The starting design was a 119-residue nanobody directed at a bacterial bifunctional 4-hydroxy-2-oxoglutarate aldolase/2-dehydro-3-deoxy-phosphogluconate aldolase, and it sat against a helix near the target's N-terminus. All structures and effects on binding described here were computed, not measured at the bench. Residues are numbered sequentially along each chain, without an antibody numbering scheme.

Target sequence: MARFTRLEALVVMLRQGFVPLFHDPDPDRASKALHAVAAGGGRTLEFTHRGDGAYEVFLELERVCQRELPHVVLGAGSVPDAETASLYLNAGASFVVSSTLDPDVARVCNRRKVGYLPGCATPTEIARAEELGAEIVKVFPGGAAGGPELIRSVLGPSRWSRLMPTGGVAPTTDSLSAWFDAGAACVGLGSQLLPSNELAEGHWQAITDRVAATARLVTECRPRPAEEWS

Starting nanobody: QVQLVESGGGLVQPGGSLRLSCAASGSIFNIVLMGWYRQAPGEQRESVASMFTSGITDYADSVKGRFTISRDNAKNTVALQMNSLKPEDTAVYYCHALDVPGLLMKDYWGQGTQVTVSS

Computed backbone of the complex, before any changes:
């Protein structure tokens, strides 16, 4: 069972405005990365399913959250099919992310009342994801699919959409301002927030500091989020 | 159009206890988070404790082990049991609620209640 309800998890994602994401095959390093993100004020974390051992690492991260970091919304990313989604749902994933839209993943997440964030690159895919009940749609690969202009173009006719660009988003004022000015509801931040060399070399304080700086930048770059979005 | 009514503040000696209470009323849609903030003179308002409808809590490091937050979801009330109070806990304490009509997030605040810890 997820620690957060679907509504709570979505609210935390939207309120924070960014979702860090990473993978590490070593459960000890992954746990240290989780602690570093939380220490920087991160309230969400997506652990991507890369390889057969990823599930076991996720189980350890969920145990750490239960024992030490109950306020962190932990989700599984790169989930390729409903069978894999069902494993992460049983493990307690508070949200599920795919790099593509899979209606079968959407169905199993909806039955468990867990948020599904499918990766979409076109207005048709976004509309289909929303038809399947997605409240936040991942735009992936964000930069390559069209950048902030894609976000602005979708929101013209579809003002209700909540889009989370991922891929091509950097934890800098210029990048975050461009995405949020276009109307992004939140952003996904991967290797530029959690570089693989820092994970491998144990640069936990550098990660913590960058997460804290990113949290401040997101607050500064979003237009009046307390009044306009509350 | 949510109103928060706080109670329970006052003057207490170091090491003493107080219990703050807060009730939400009005046009409530779905309050997913309730909690307490405090502000000492000349300082910024800081989070003290919060609780989601699910029961997930978050506490400031300075109050962990001394303060306990509790919630009645059906009545939309929140309470803060403050034990082992220190002079550093002296502040105006504000009840906070996050109401979420259709994922639109609205923050509501109480008027504040003074807590003073001194000999």
């Amino acid at each position: 069972m997820a620690r957060f309800t679907r509504l709570e998890a979505l609210v935390v994602m939207l309120r924070q405005g960014f979702v860090p994401l990473f993978h590490d095959p070593d459960p000890d390093r992954a746990s240290k990365a989780l602690h570093a993100v939380a220490a920087g004020g991160g309230r969400t974390l997506e652990f991507t399913h890369r390889g057969d051992g990823a599930y076991e690492v996720f189980l350890e991260l969920e145990r750490v959250c239960q024992r030490e970091l109950p306020h962190v919304v932990l989700g599984a990313g790169s989930v390729p099919d409903a069978e894999t989604a069902s494993l992460y749902l049983n493990a307690g994933a508070s949200f599920v992310v795919s790099s593509t839209l899979d209606p079968d993943v959407a169905r199993v997440c909806n039955r468990r009342k867990v948020g599904y964030l499918p990766g979409c690159a076109t207005p048709t895919e976004i509309a289909r994801a929303e038809e399947l009940g997605a409240e936040i749609v991942k735009v992936f690969p964000g930069g390559a699919a069209g950048g902030p202009e894609l976000i602005r173009s979708v929101l013209g006719p579809s003002r209700w959409s909540r889009l989370m660009p991922t891929g091509g988003v950097a934890p800098t004022t210029d990048s975050l301002s461009a995405w949020f000015d276009a109307g992004a509801a939140c952003v996904g931040l991967g290797s530029q927030l959690l570089p693989s060399n820092e994970l491998a070399e144990g640069h936990w304080q550098a990660i913590t500091d960058r997460v804290a700086a990113t949290a401040r930048l997101v607050t500064e770059c979003r237009p009046r989020p307390a009044e306009e979005w509350s | 159009q949510v109103q928060l009514v706080e109670s329970g503040g006052g003057l207490v000696q170091p090491g003493g206890s107080l219990r703050l209470s807060c009730a939400a009323s009005g046009s409530i849609f779905n309050i997913v988070l309730m909690g307490w903030y405090r502000q000492a003179p000349g300082e910024q308002r800081e989070s003290v404790a919060s609780m989601f409808t699910s029961g997930i809590t978050d506490y400031a490091d300075s109050v962990k082990g001394r303060f306990t937050i509790s919630r009645d979801n059906a009545k939309n009330t929140v309470a803060l049991q403050m034990n082992s109070l220190k002079p550093e806990d002296t502040a105006v304490y504000y009840c906070h609620a996050l109401d979420v009509p259709g994922l639109l997030m609205k923050d509501y605040w109480g008027q504040g209640t003074q807590v003073t810890v001194s000999s």

In CDR2, binder F52 lay against target F4, E8 and V12, and I56 against target R3 and F4. Binder T53 and S54 hydrogen-bonded to target E8, while D58 formed a salt bridge with target R43. In CDR3, binder L103 nestled against target L7, L10, E135 and R162, and M105 covered target V11, L14 and R15. Target R15 also met binder L98 and paired with binder D107. Binder V32 and V100 touched target L7, and G102 made a backbone hydrogen bond to target R162.

Each mutant carried two substitutions in the nanobody and was compared with the template, meaning the best design up to that point.

Mutant 1, F52V with D58S, was a far poorer predicted binder, and it could not be placed reliably on the target. Valine has much less reach than the ring that had covered target F4, E8 and V12, and serine lacks the charge that paired with target R43. Either loss could have undermined CDR2.

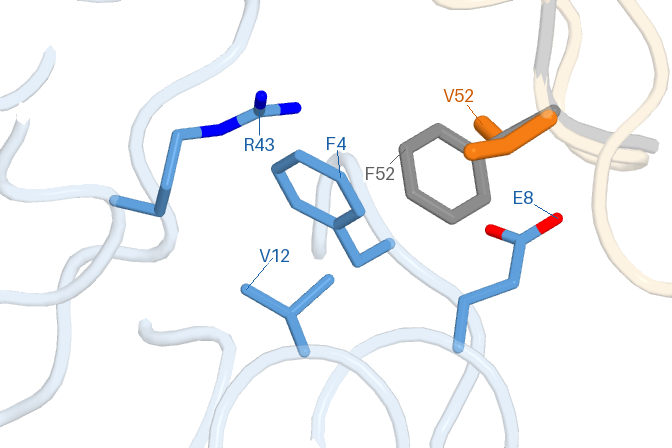
F52V laid onto the template's pose near target F4, E8, V12 and R43, with the old side chain gray, the new one orange and target residues blue. Each close-up shows one of several predicted models, with close polar atoms joined by dashes; the discussion ignores those that don't recur across predictions.

With N30S and L98I, mutant 2 ranked far worse and had no dependable pose. N30, in CDR1, had only grazed target L7, whereas L98 had rested on target R15. Isoleucine branches closer to the backbone than leucine and may have fitted poorly there, though the two effects could not be separated.

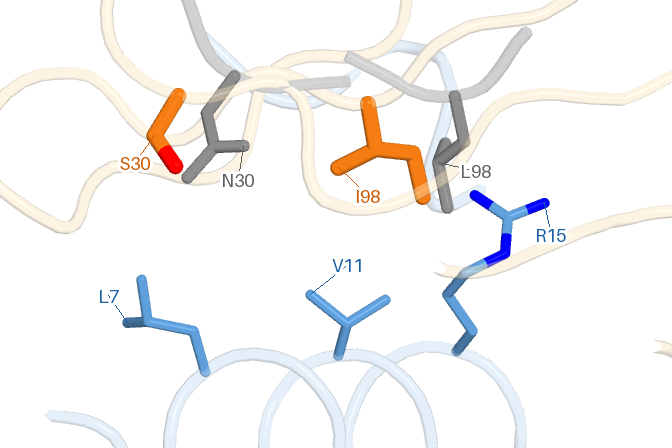
N30S and L98I beside target L7, V11 and R15.

Mutant 3 combined F29Y in CDR1 with L104T in CDR3 and was a better predicted binder. Neither F29 nor Y29 held a steady contact with the target, and threonine gave up the leucine's faint touch on target W229 and S230. Both substitutions added polarity, but the contacts did not explain the gain. This mutant became the template.

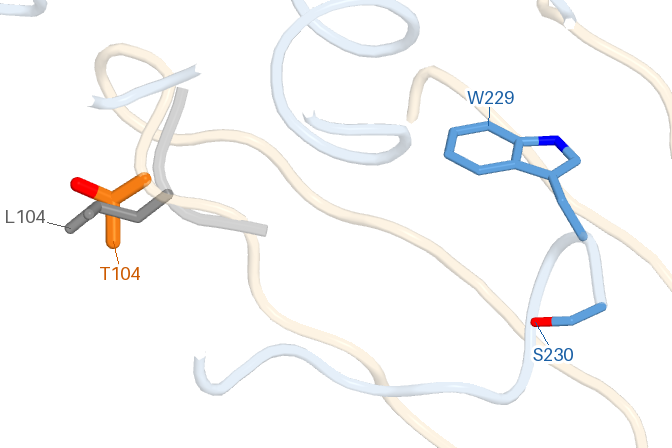
L104T near target W229 and S230.

N30F and L98K, in mutant 4, were predicted to destabilize the complex severely, leaving its arrangement uncertain. Phenylalanine added bulk where N30 now leaned on target L7. Lysine replaced the leucine on target R15, plausibly bringing two positive charges together.

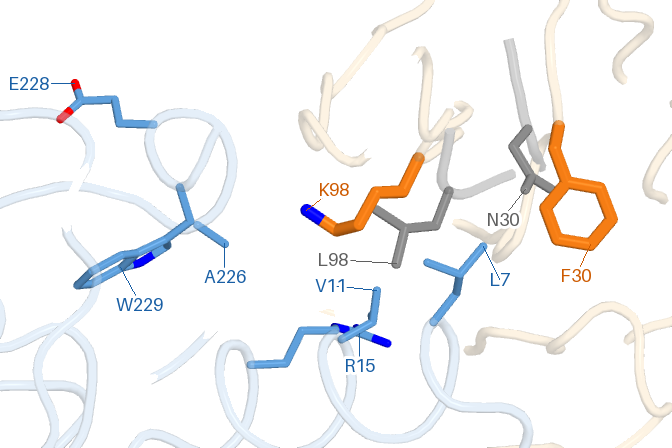
N30F and L98K with target L7, V11, R15 and W229.

For mutant 5, D58S with L103Y, predicted binding was much weaker and no credible pose emerged. Serine again removed the charge facing target R43. Tyrosine put a large, polar-tipped ring where leucine had fitted among target L7, L10, E135 and R162.

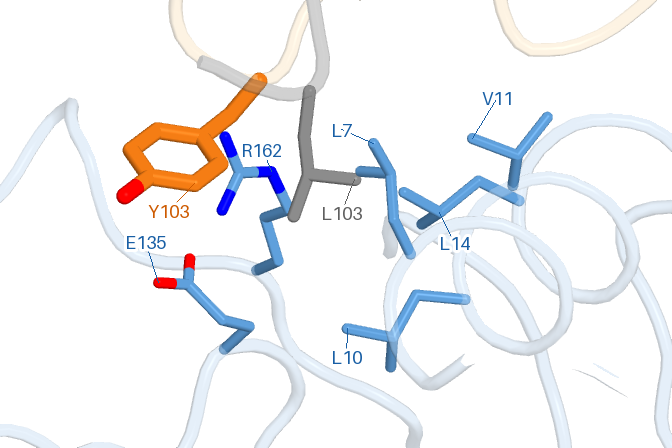
L103Y on the template's pose, among target L7, L10, L14, E135 and R162.

Mutant 6 paired N30R with L103Y and ranked far worse, also without a settled pose. This time D58 was intact, so suspicion fell on the shared tyrosine. However, a long, charged arginine next to hydrophobic target L7 could have done its own damage.

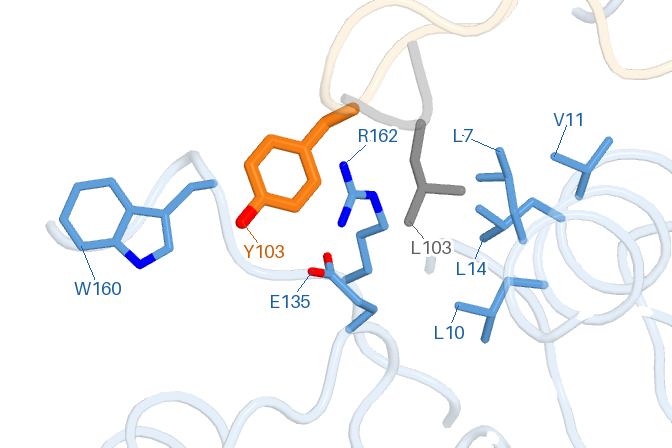
L103Y on the template's pose, with target L7, L10, E135, W160 and R162.

D58Y and D107L made mutant 7 a much poorer predicted binder with no reliable placement. The aspartates had formed salt bridges to target R43 and R15, respectively, and neither uncharged replacement could supply that attraction.

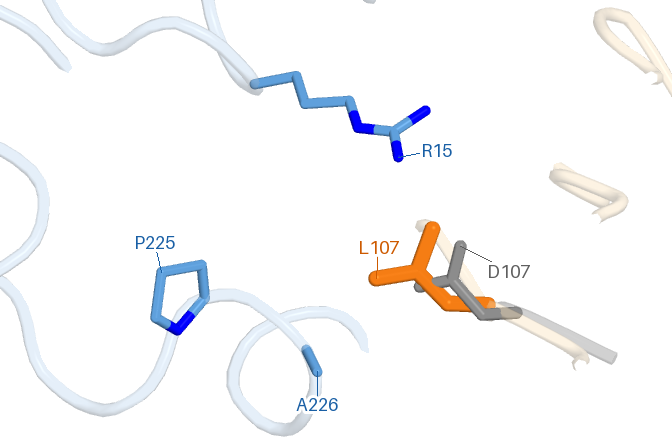
D107L beside target R15, P225 and A226.

Mutant 8 carried I56V and P101R, and its predicted binding was much stronger. The smaller valine preserved the CDR2 contact with target F4. In CDR3, P101 had made no lasting contact, but R101 lay against W229 in the target's C-terminal tail. Arginine's long chain and flat, charged end suit an indole ring, and removing proline may also have let the loop resettle. Binder L103 traded target L7 for L14, and G102 lost its hydrogen bond to target R162. Neither substitution was tested alone, though the new tryptophan contact offered the likelier explanation. This became the template, in which binder Y29, D99 and T104 also touched target W229.

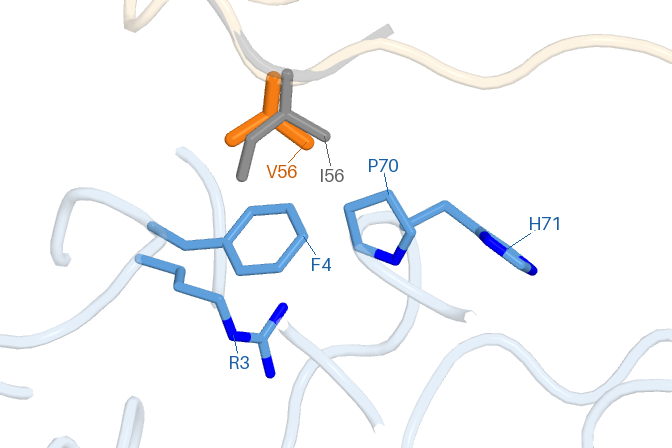
I56V with target R3, F4, P70 and H71.

Y29F with L103H, mutant 9, ranked far worse. F29 lost the tyrosine's contact with target W229. H103 made a backbone hydrogen bond to target R162 but gave up the leucine's packing against target L10, L14, E135 and R162, perhaps because a polar ring suits that patch poorly. Binder F52 and L98 gained contact with target V11, while T53 lost its bond to target E8 and M105 left target R15.

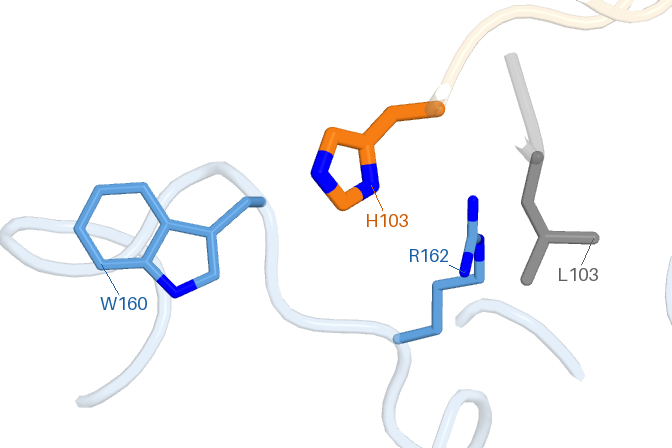
L103H near target W160 and R162, with the old binder laid onto the new pose.

In mutant 10, V100M and L103E were predicted to destabilize the complex greatly, and its geometry was unresolved. Methionine lengthened a side chain that now rested on target V11. Glutamate brought a negative charge to a spot bordered by target L10, L14 and E135, a likely mismatch despite the nearby target R162.

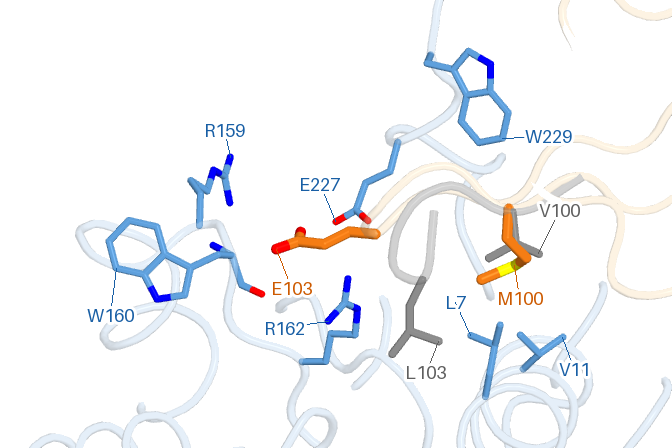
V100M and L103E on the template's pose, near target L7, V11, W160 and R162.

Mutant 11, D99I with L103Y, was a far poorer predicted binder. Isoleucine lost the aspartate's contact with target W229, and Y103 lay on target W160 instead of the leucine's site. The whole pose shifted, bringing binder V32 against target E8 and V11. This fitted the idea that the site at 103 does not readily accept a ring.

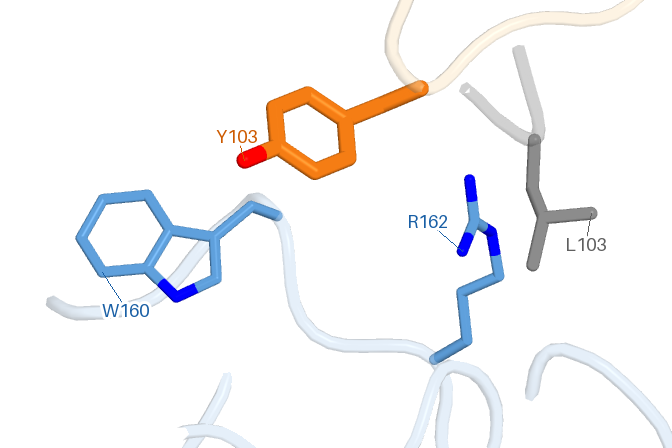
L103Y by target W160 and R162, with the old binder laid onto the new pose.

After F52L and S54T, predicted binding was weaker in mutant 12. T54 kept the hydrogen bonds to target E8 and added packing against it. L52 still reached target F4 and E8 but no longer V12, suggesting that the larger phenylalanine covered this surface better.

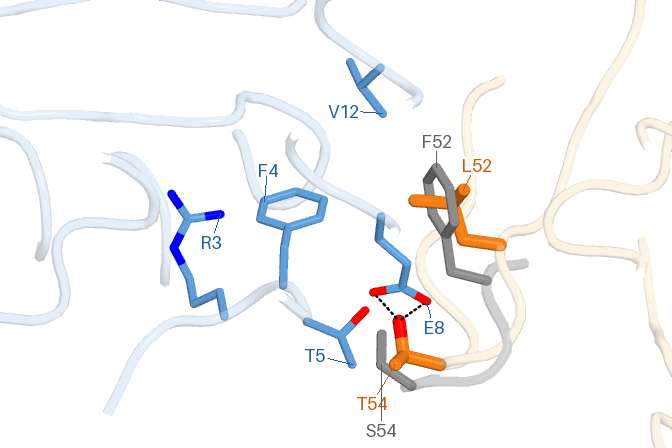
F52L and S54T with target F4, E8 and V12.

Mutant 13, bearing V56W and D99E, ranked far worse and yielded no trustworthy pose. Tryptophan may have been too large for the valine's place against target F4. Glutamate kept the charge of D99 but lengthened a side chain adjoining target W229.

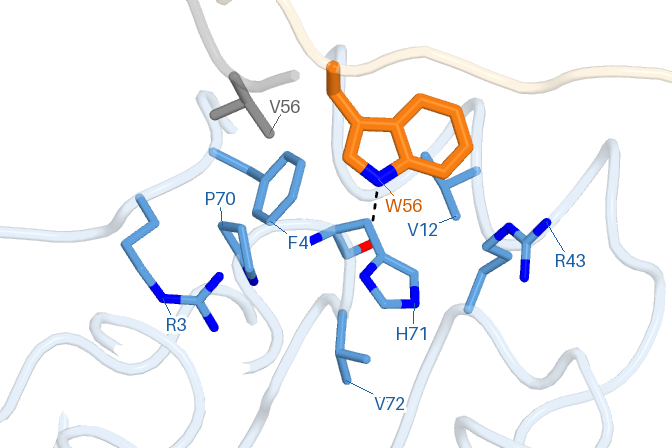
V56W among target R3, F4, R43 and H71.

G102A and M105A were predicted to destabilize the complex in mutant 14. G102 had only brushed target L7, and A102 restored the backbone hydrogen bond to target R162. A105 retained target R15 but lost V11 and L14. The hydrophobic coverage provided by methionine probably mattered more than the recovered bond.

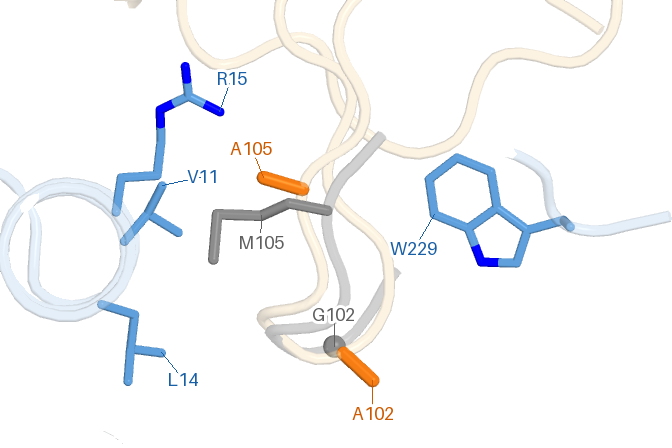
G102A and M105A with target V11, L14, R15 and W229.

Mutant 15, V56I with T104I, ranked about level with the template. I56 touched target R3 as well as F4, and I104 lay on target W229 as threonine had. Both positions seemed tolerant of these beta-branched exchanges, which indirectly pointed to P101R as the source of the gain in mutant 8. The template was kept.

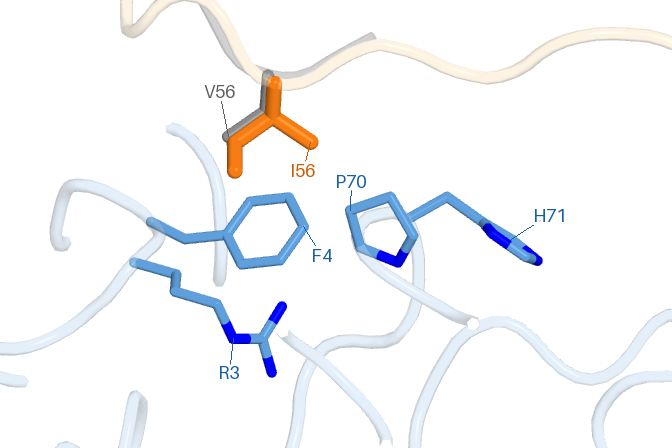
V56I with target R3, F4, P70 and H71.

With Y29P and D107L in mutant 16, predicted binding was much weaker and the nanobody's position was indeterminate. Proline removed the ring that met target W229 and may have distorted CDR1. Leucine again took away the charge facing target R15.

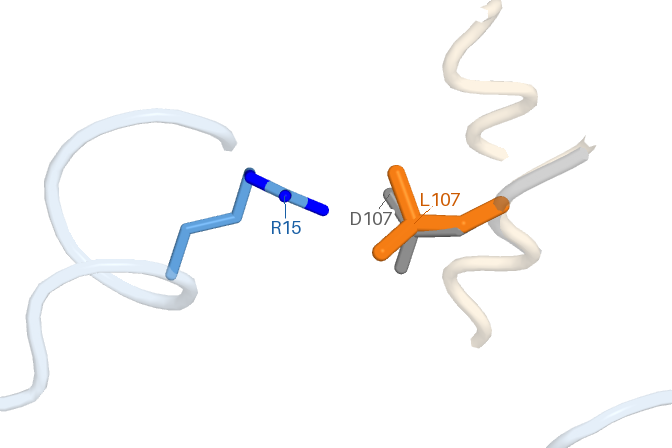
D107L on the template's pose, next to target R15.

The best design overall was mutant 8, carrying F29Y, I56V, P101R and L104T. It ranked far better than the start and had a confidently predicted interface.

Final nanobody: QVQLVESGGGLVQPGGSLRLSCAASGSIYNIVLMGWYRQAPGEQRESVASMFTSGVTDYADSVKGRFTISRDNAKNTVALQMNSLKPEDTAVYYCHALDVRGLTMKDYWGQGTQVTVSS

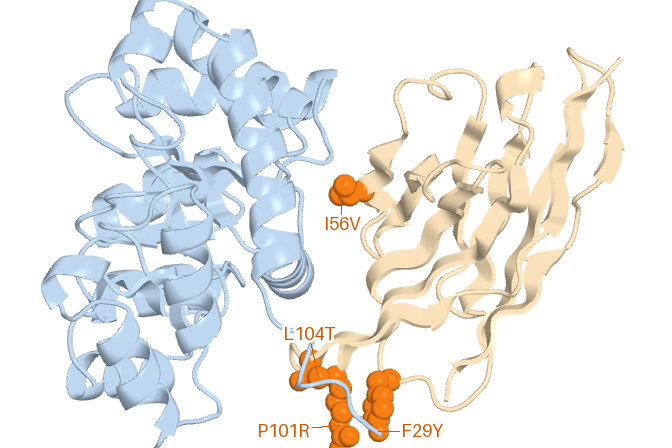
The whole final complex, with the target pale blue, the binder pale orange and side chains that differ from the start as orange spheres.

The predictions favored a binder that covers the target's N-terminal helix with well-fitted hydrophobic side chains: phenylalanine at 52 over target F4, E8 and V12, leucine at 103 against target L10 and L14, and methionine at 105 across target V11, L14 and R15. Around these, they favored hydrogen bonds from binder 53 and 54 to target E8, aspartates at 58 and 107 facing target R43 and R15, and leucine at 98. Target W229 offered a further anchor, met by binder R101 together with Y29, D99, T104 and K106. Valine or isoleucine served at 56, and threonine or isoleucine at 104.

Because substitutions came in pairs, each preference is an inference. The predictions argued against rings or charge at 103, smaller side chains at 52 or 105, great bulk at 56, and the loss of either salt bridge.